# Substitutions in a nanobody against a four helix bundle protein

The target was a four helix bundle protein from Marinilabiliales.

Target sequence: MKNYPHSSFFDFESLELYKKSLDFTDFVYDLIIRFPKEERFELGSQLNRAATSISLNIAEGCGESIPLSLRYLRIVRGSIRECLASSTIAFRRNYIDEQSYIEARTSLTELSKLAAGYKKFLNRKLNK

Starting nanobody, numbered sequentially: QVQLQESGGGLVQAGGSLRLSCAASGNIFSINAMGWYRQAPGKEREFVAGILGVLIFYADSVKGRFTISRDNAKNTVYLQMNSLKPEDTAVYYCAAALYTAPGRYWGQGTQVTVSS

This is the structural model for those sequences.
């Protein structure tokens, strides 16, 4: 972690949700290399797209009005669910082992909880 | 929206070489992955080679003979095909996956014919 001022120049960079979403994109690359080569472009590219979408939509929404930020969080939630579905398919087809699948589920659960917490924060700002 | 245009196909003798190009236009920054598929008459379309971020991968049938590469300045992906065999005869399709939407976008295809 760099020695920023208390808030970073780009506001979303300090969000725990954003930082953890980047960690998940790195983890997804580690999953994809375990897929059969043909599947890396198929299921792998689908998983990569969904994982990247989490980070991009957090960043895009962070500078918007609260109603629009909440709409971006819905996209984030959808992308998290898509990542879980793709990881589950990979596990069922034996492309990844159970430990890797459990790690994926753990990371995605954490992202879901962080997104829910950020949603609550934004809703409180609307009411106050 | 992206558009893909293949070129470079043709007729070549066994053992020869061809280089296919796939030029991408439109919203090129939305592209997540690009690659090549092929379809021989009466067969299903099959994966040949792909680039996803920094990852490059090949079907076993072409590994060591085909090389995929990218020229970001031209928004073009290439497939260098060496040591061509009659079995490589097919229509070759460029494909792209986007960050912004599920599914794949296809070019119109370019015919590669390898004579014995």
């Amino acid at each position: 972690m760099k020695n920023y001022p208390h808030s970073s120049f780009f506001d979303f960079e300090s969000l725990e949700l954003y930082k953890k979403s980047l960690d998940f994109t790195d983890f997804v690359y580690d999953l994809i290399i375990r897929f059969p080569k043909e599947e890396r472009f198929e299921l792998g590219s689908q998983l990569n797209r969904a994982a990247t979408s989490i980070s991009l939509n957090i960043a895009e929404g962070c500078g918007e009005s609260i109603p629009l930020s909440l709409r971006y969080l819905r996209i984030v939630r959808g992308s998290i669910r898509e990542c879980l579905a793709s990881s589950t398919i990979a596990f069922r087809r034996n492309y990844i082992d159970e430990q890797s699948y459990i790690e994926a589920r753990t990371s995605l659960t954490e992202l879901s909880k962080l997104a829910a917490g950020y949603k609550k924060f934004l809703n409180r700002k609307l009411n106050k | 929206q992206v558009q893909l245009q293949e070129s470079g196909g043709g007729l070549v003798q066994a053992g020869g070489s061809l280089r296919l190009s796939c030029a991408a236009s439109g919203n090129i920054f939305s592209i997540n992955a690009m690659g090549w598929y092929r379809q021989a008459p009466g067969k299903e379309r099959e994966f040949v080679a792909g680039i996803l971020g920094v990852l490059i991968f090949y079907a076993d049938s072409v590994k060591g003979r085909f090389t995929i590469s990218r020229d970001n300045a031209k928004n073009t992906v290439y497939l260098q095909m060496n040591s061509l065999k009659p079995e490589d005869t097919a229509v070759y399709y460029c494909a792209a996956a986007l960050y912004t939407a599920p599914g794949r976008y296809w070019g119109q295809g370019t015919q590669v014919t390898v004579s014995s």

All structures and binding effects described here were computed, not measured.

## The CDR loops along the target's central contact helix

The first candidate carried L52V in CDR2, where the leucine lay against target S45 and N48. Predicted binding was reduced, and the parent sequence was kept. The model could not place the variant reliably, perhaps because the shorter, β-branched valine could not fill the leucine's space.

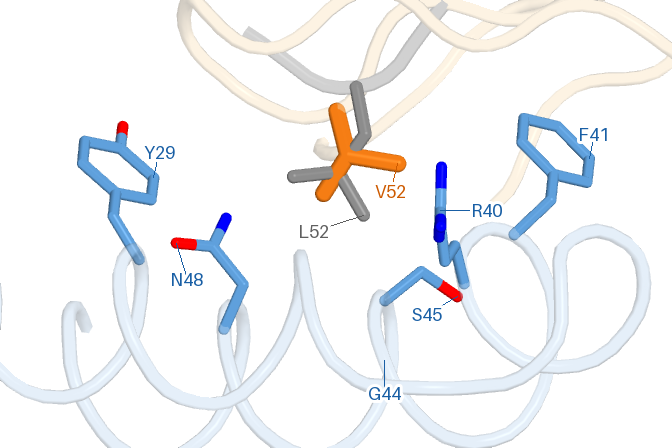
L52V near target F41, S45 and N48, with the old side chain gray, the new one orange and target residues blue. Throughout, dashed lines are the polar contacts of just the one model drawn; the text follows the consensus of the predictions, so the two can differ.

In CDR3, P102Y replaced a proline that only grazed target R49. This candidate ranked worse and had no dependable binding geometry. A bulky aromatic ring may have been hard to accommodate at this edge of the interface.

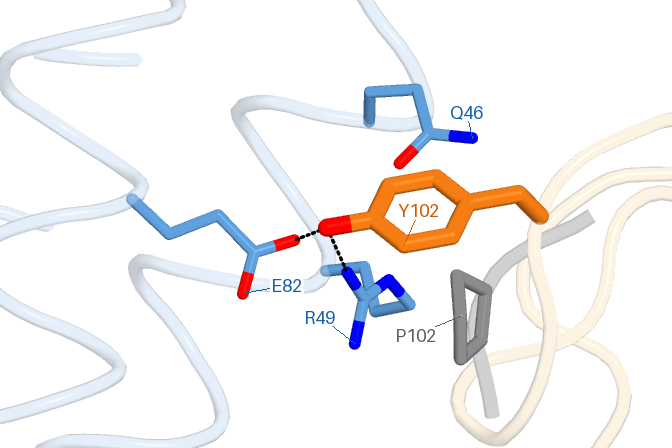
P102Y near target Q46, R49 and E82.

N32T altered a CDR1 asparagine that hydrogen-bonded to target N48 and the backbone of target S45. Predicted binding improved, and this became the parent sequence. The threonine rested against target T52, while binder F57 gained contact with target I32, and binder Y99 with target R49 and S53. A compact side chain apparently let the loops settle more favorably, outweighing the lost hydrogen bonds.

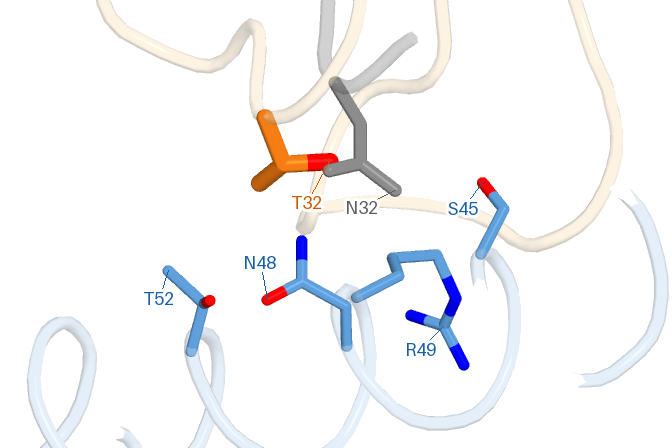
N32T beside target S45, N48, R49 and T52.

## CDR2 and CDR3 near target Y29 and R49

The next candidate combined L52V, L55A and L98I. In the parent sequence, L52 nestled among target Y29, I32, F41, S45 and N48, L55 met target Y29 and I33, and L98 skimmed target R49. The combination ranked far worse, with no credible complex. Trimming both CDR2 leucines plausibly weakened hydrophobic packing, although the individual effects could not be separated.

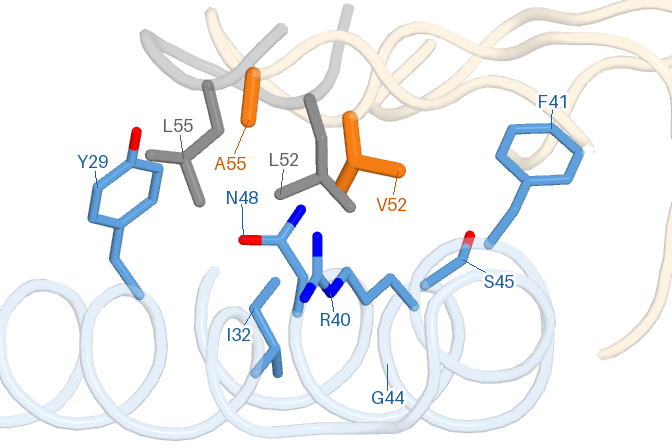
L52V and L55A near target Y29, I32, F41 and N48.

A101G removed a CDR3 methyl group that made marginal contact with target R49. The substitution was predicted to be strongly deleterious, and the variant's placement was uncertain. So slight a contact hardly explained the loss; glycine may instead have made the loop too flexible.

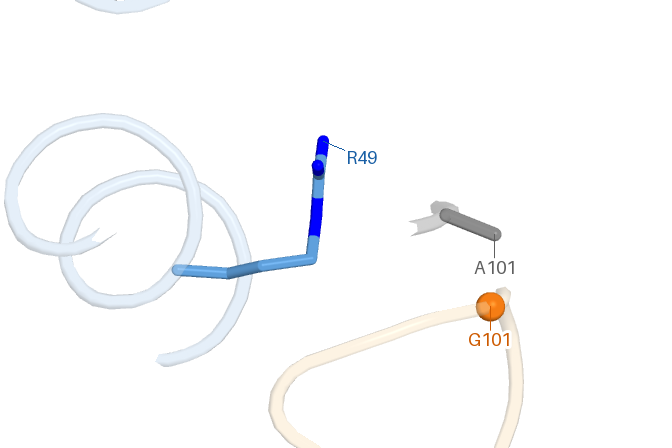
A101G beside target R49.

G53T added a side chain in CDR2, where the glycine had brushed target Y29. By the model, this candidate was less likely to bind, and it adopted no reliable orientation. Threonine's branching close to the backbone may have strained the turn.

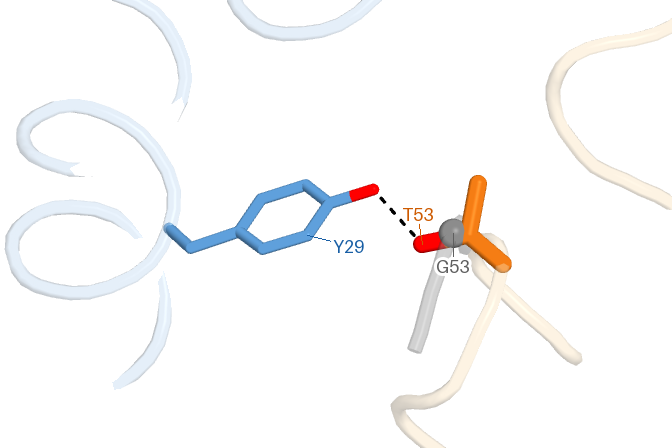
G53T beside target Y29.

## CDR3 facing target F41 to R49

L98I was then tested alone, at a position just within reach of target R49. It ranked better and was carried forward. The isoleucine touched R49 just as lightly, so the contacts did not explain the gain. The result suggested that the CDR2 changes had caused the earlier triple substitution's loss.

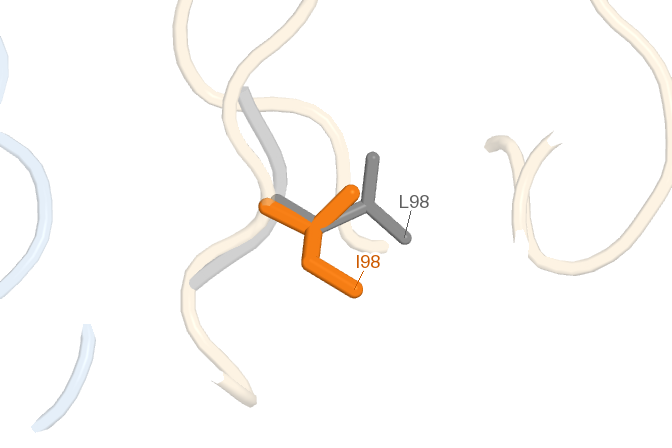
L98I, with no target residue near enough to be drawn.

R104I replaced an arginine that formed a salt bridge with target E42 and a hydrogen bond to the backbone of target F41. The change was expected to hurt, and R104 was retained. Isoleucine scarcely reached either residue, and binder Y37 lost its packing against F41, although binder F57 gained some. The likely cost was the loss of a positive, hydrogen-bonding partner for this acidic target loop.

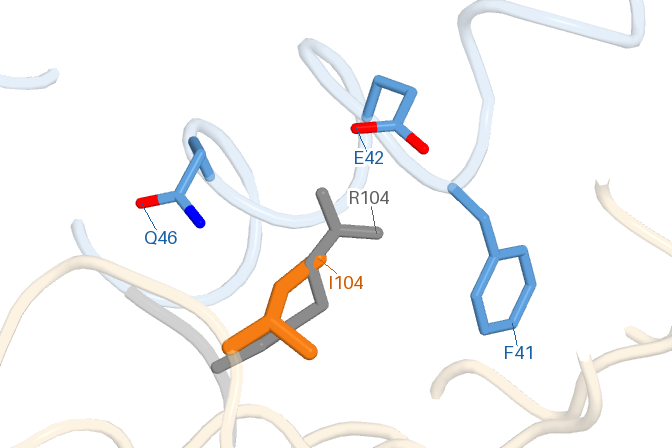
R104I near target F41, E42 and Q46.

A97E lengthened and charged a side chain that had made only faint contact with target S45. It was predicted to be beneficial and joined the parent sequence. The glutamate lay against S45 and hydrogen-bonded to it, and binder R104 also gained a hydrogen bond to that serine. Reaching the hydroxyl with an acceptor probably helped organize a small polar network.

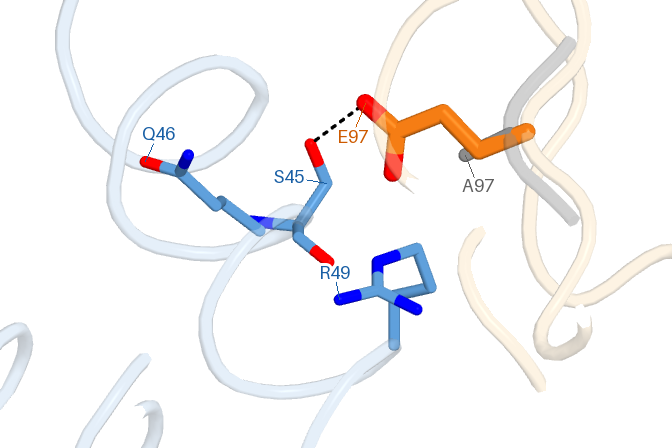
A97E near target S45, Q46 and R49.

E97G, I98L and A101P were introduced together, changing the glutamate bonded to target S45 and two residues on the fringe of target R49. Predicted binding fell sharply, and no trustworthy complex emerged. The candidate removed one favorable substitution, reversed another and constrained the backbone with proline, any of which could have contributed.

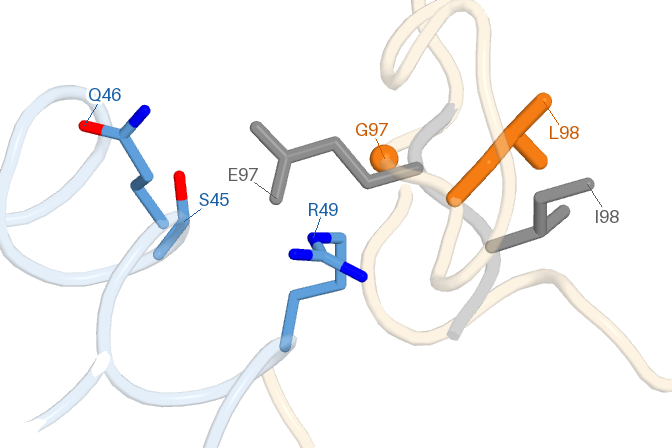
E97G and I98L near target S45, Q46 and R49, with the variant laid onto the parent sequence's pose.

## Target F41 and the neighboring helices

G35L placed a leucine at the end of CDR1, where glycine had only glancing contact with target F41. This candidate ranked far worse. The leucine did meet F41, as did binder F57, but binder A33 lost contact with it, binder Y37 lost a hydrogen bond to its backbone, and F57 left target I32. Glycine probably provided room for the target's ring, so added bulk disturbed the surrounding fit.

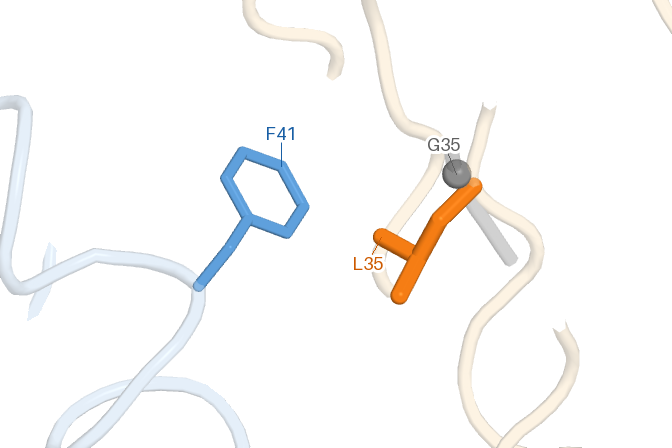
G35L beside target F41.

Another candidate combined L55I, Y99G and R104N. L55 had touched target Y29 and I33, while R104 engaged target F41, E42 and S45. Y99 had rested along target S53 and L56, hydrogen-bonding to target E60 and, through its backbone, to target R49. The model judged binding far less likely and could not settle on an arrangement. Losing an aromatic ring and a salt bridge together was a plausible cause, but no single substitution could be blamed.

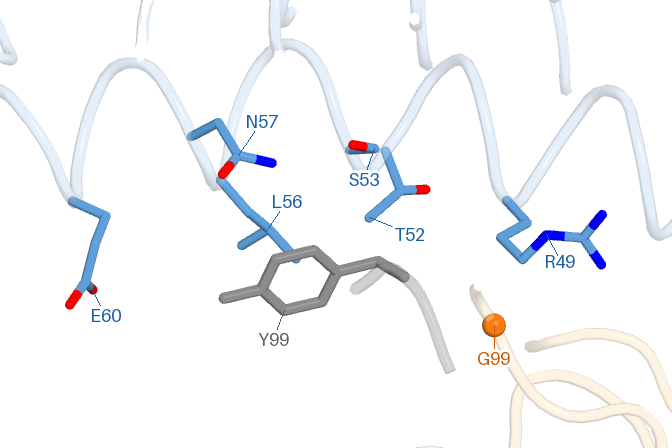
Y99G near target R49, S53, L56 and E60.

A33N put an amide in place of a CDR1 methyl group that adjoined target F41. Predicted binding was reduced. The asparagine hydrogen-bonded to target S45 and N48, and binder Y99 gained a backbone bond to target S53, but binder R104 lost its bond to S45. The new bonds may not have repaid the cost of burying a polar group and rearranging that network.

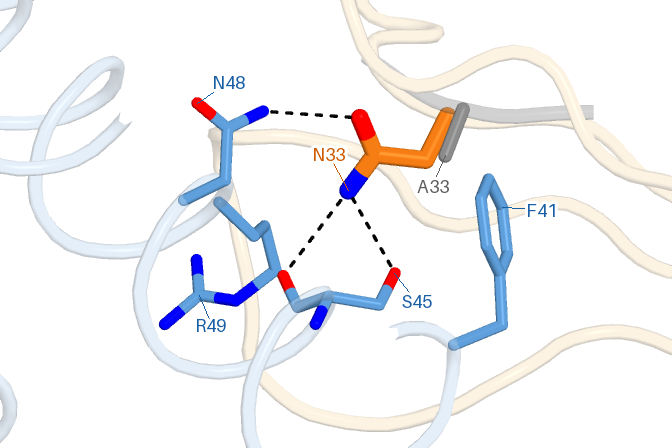
A33N among target F41, S45, N48 and R49.

## The flanks of the interface

P102Q revisited the CDR3 proline lying at the margin of target R49. Predicted binding was essentially unchanged, so the parent sequence stayed. Glutamine made only weak contacts with target R49 and E82. Proline was evidently dispensable, and a flexible polar side chain seemed easier to accommodate than tyrosine.

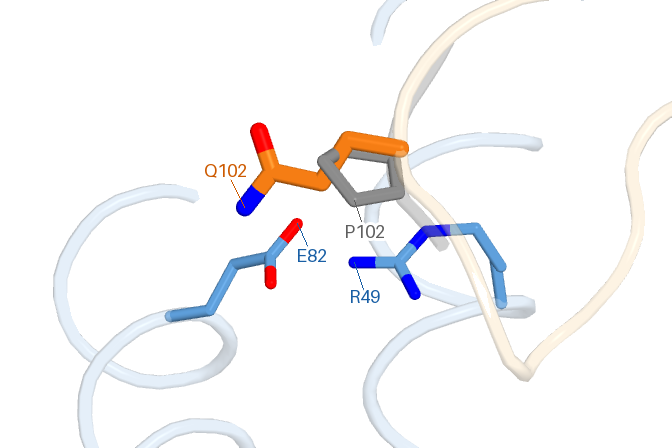
P102Q near target R49 and E82.

L55I, now on its own, changed the branching of the CDR2 leucine that touched target Y29 and I33. It ranked worse. Isoleucine kept the Y29 contact but missed I33, and neighboring binder V54 also drew away from Y29. Since the two isomers are similarly hydrophobic, shape was the likely difference.

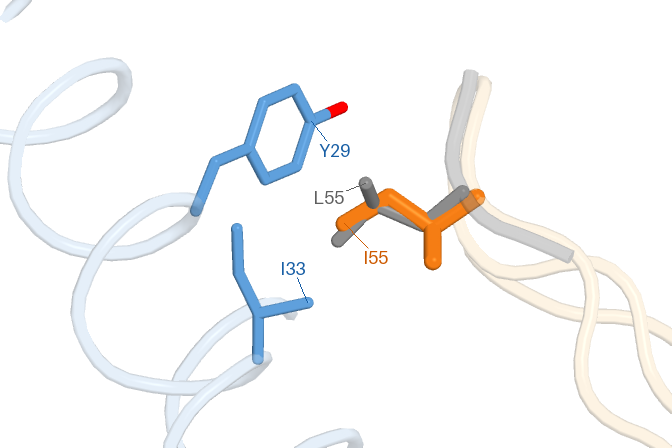
L55I beside target Y29 and I33.

G53M, V54D and F57E were combined in CDR2. G53 had lightly touched target Y29, V54 had leaned against it, and F57 had contacted target I32 and R40. Predicted binding improved, and all three were kept. M53 took up packing against Y29, which D54 only grazed, while E57 lay against target K37 and F41 and formed a salt bridge with R40. The backbones of binder L55 and Y58 gained hydrogen bonds to target Y29 and K37, respectively, and L55 reached F41. Binder A33 lost its F41 contact, and binder Y37 lost its hydrogen bonds to target F41 and E42. Charge complementarity and repacking around Y29 may both have helped, but no substitution was tested alone.

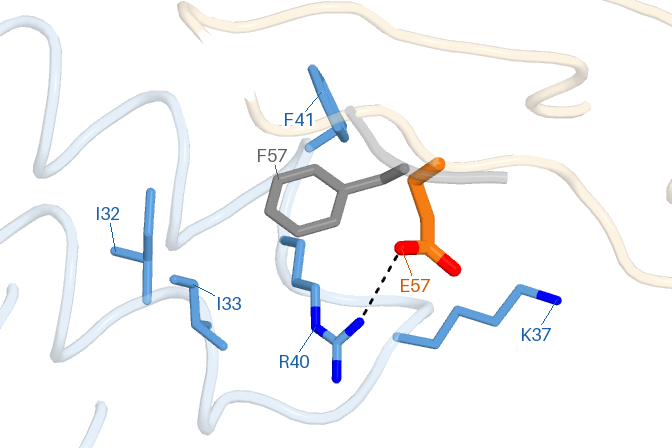
F57E near target I32, K37, R40 and F41.

## What this target wants from a binder

This last candidate was the best overall, carrying N32T, G53M, V54D, F57E, A97E and L98I. It ranked far better than the starting nanobody, and its interface was predicted with confidence.

Final sequence: QVQLQESGGGLVQAGGSLRLSCAASGNIFSITAMGWYRQAPGKEREFVAGILMDLIEYADSVKGRFTISRDNAKNTVYLQMNSLKPEDTAVYYCAAEIYTAPGRYWGQGTQVTVSS

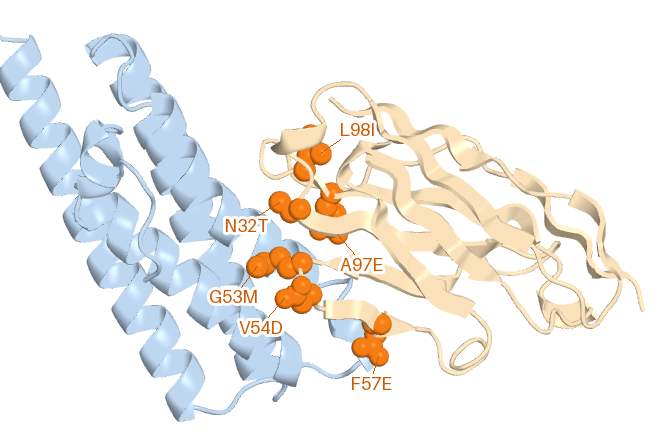
The final complex, with the target pale blue, the binder pale orange and the side chains that differ from the start as orange spheres.

The predictions favored a hydrophobic core around target Y29, I32 and F41, supplied by binder F47, L52 and L55, with M53 alongside. Along the central contact helix, they favored a compact threonine at binder position 32 against target R49 and T52, and a glutamate at 97 bonded to target S45. Binder Y99 covered target S53 and L56, and isoleucine was preferred at 98 for reasons the contacts did not reveal.

Complementary charges framed this core. Binder R104 paired with target E42, while binder E57 and D60 paired with target R40 and K37, although the contributions of those two acids were never isolated.

The predictions argued against β-branched replacements at binder positions 52, 53 and 55, bulk at 35, an amide at 33, glycine at 101, tyrosine at 102 and loss of the arginine at 104. Additional contacts were not enough in themselves: a new side chain also had to suit the fit of its neighbors.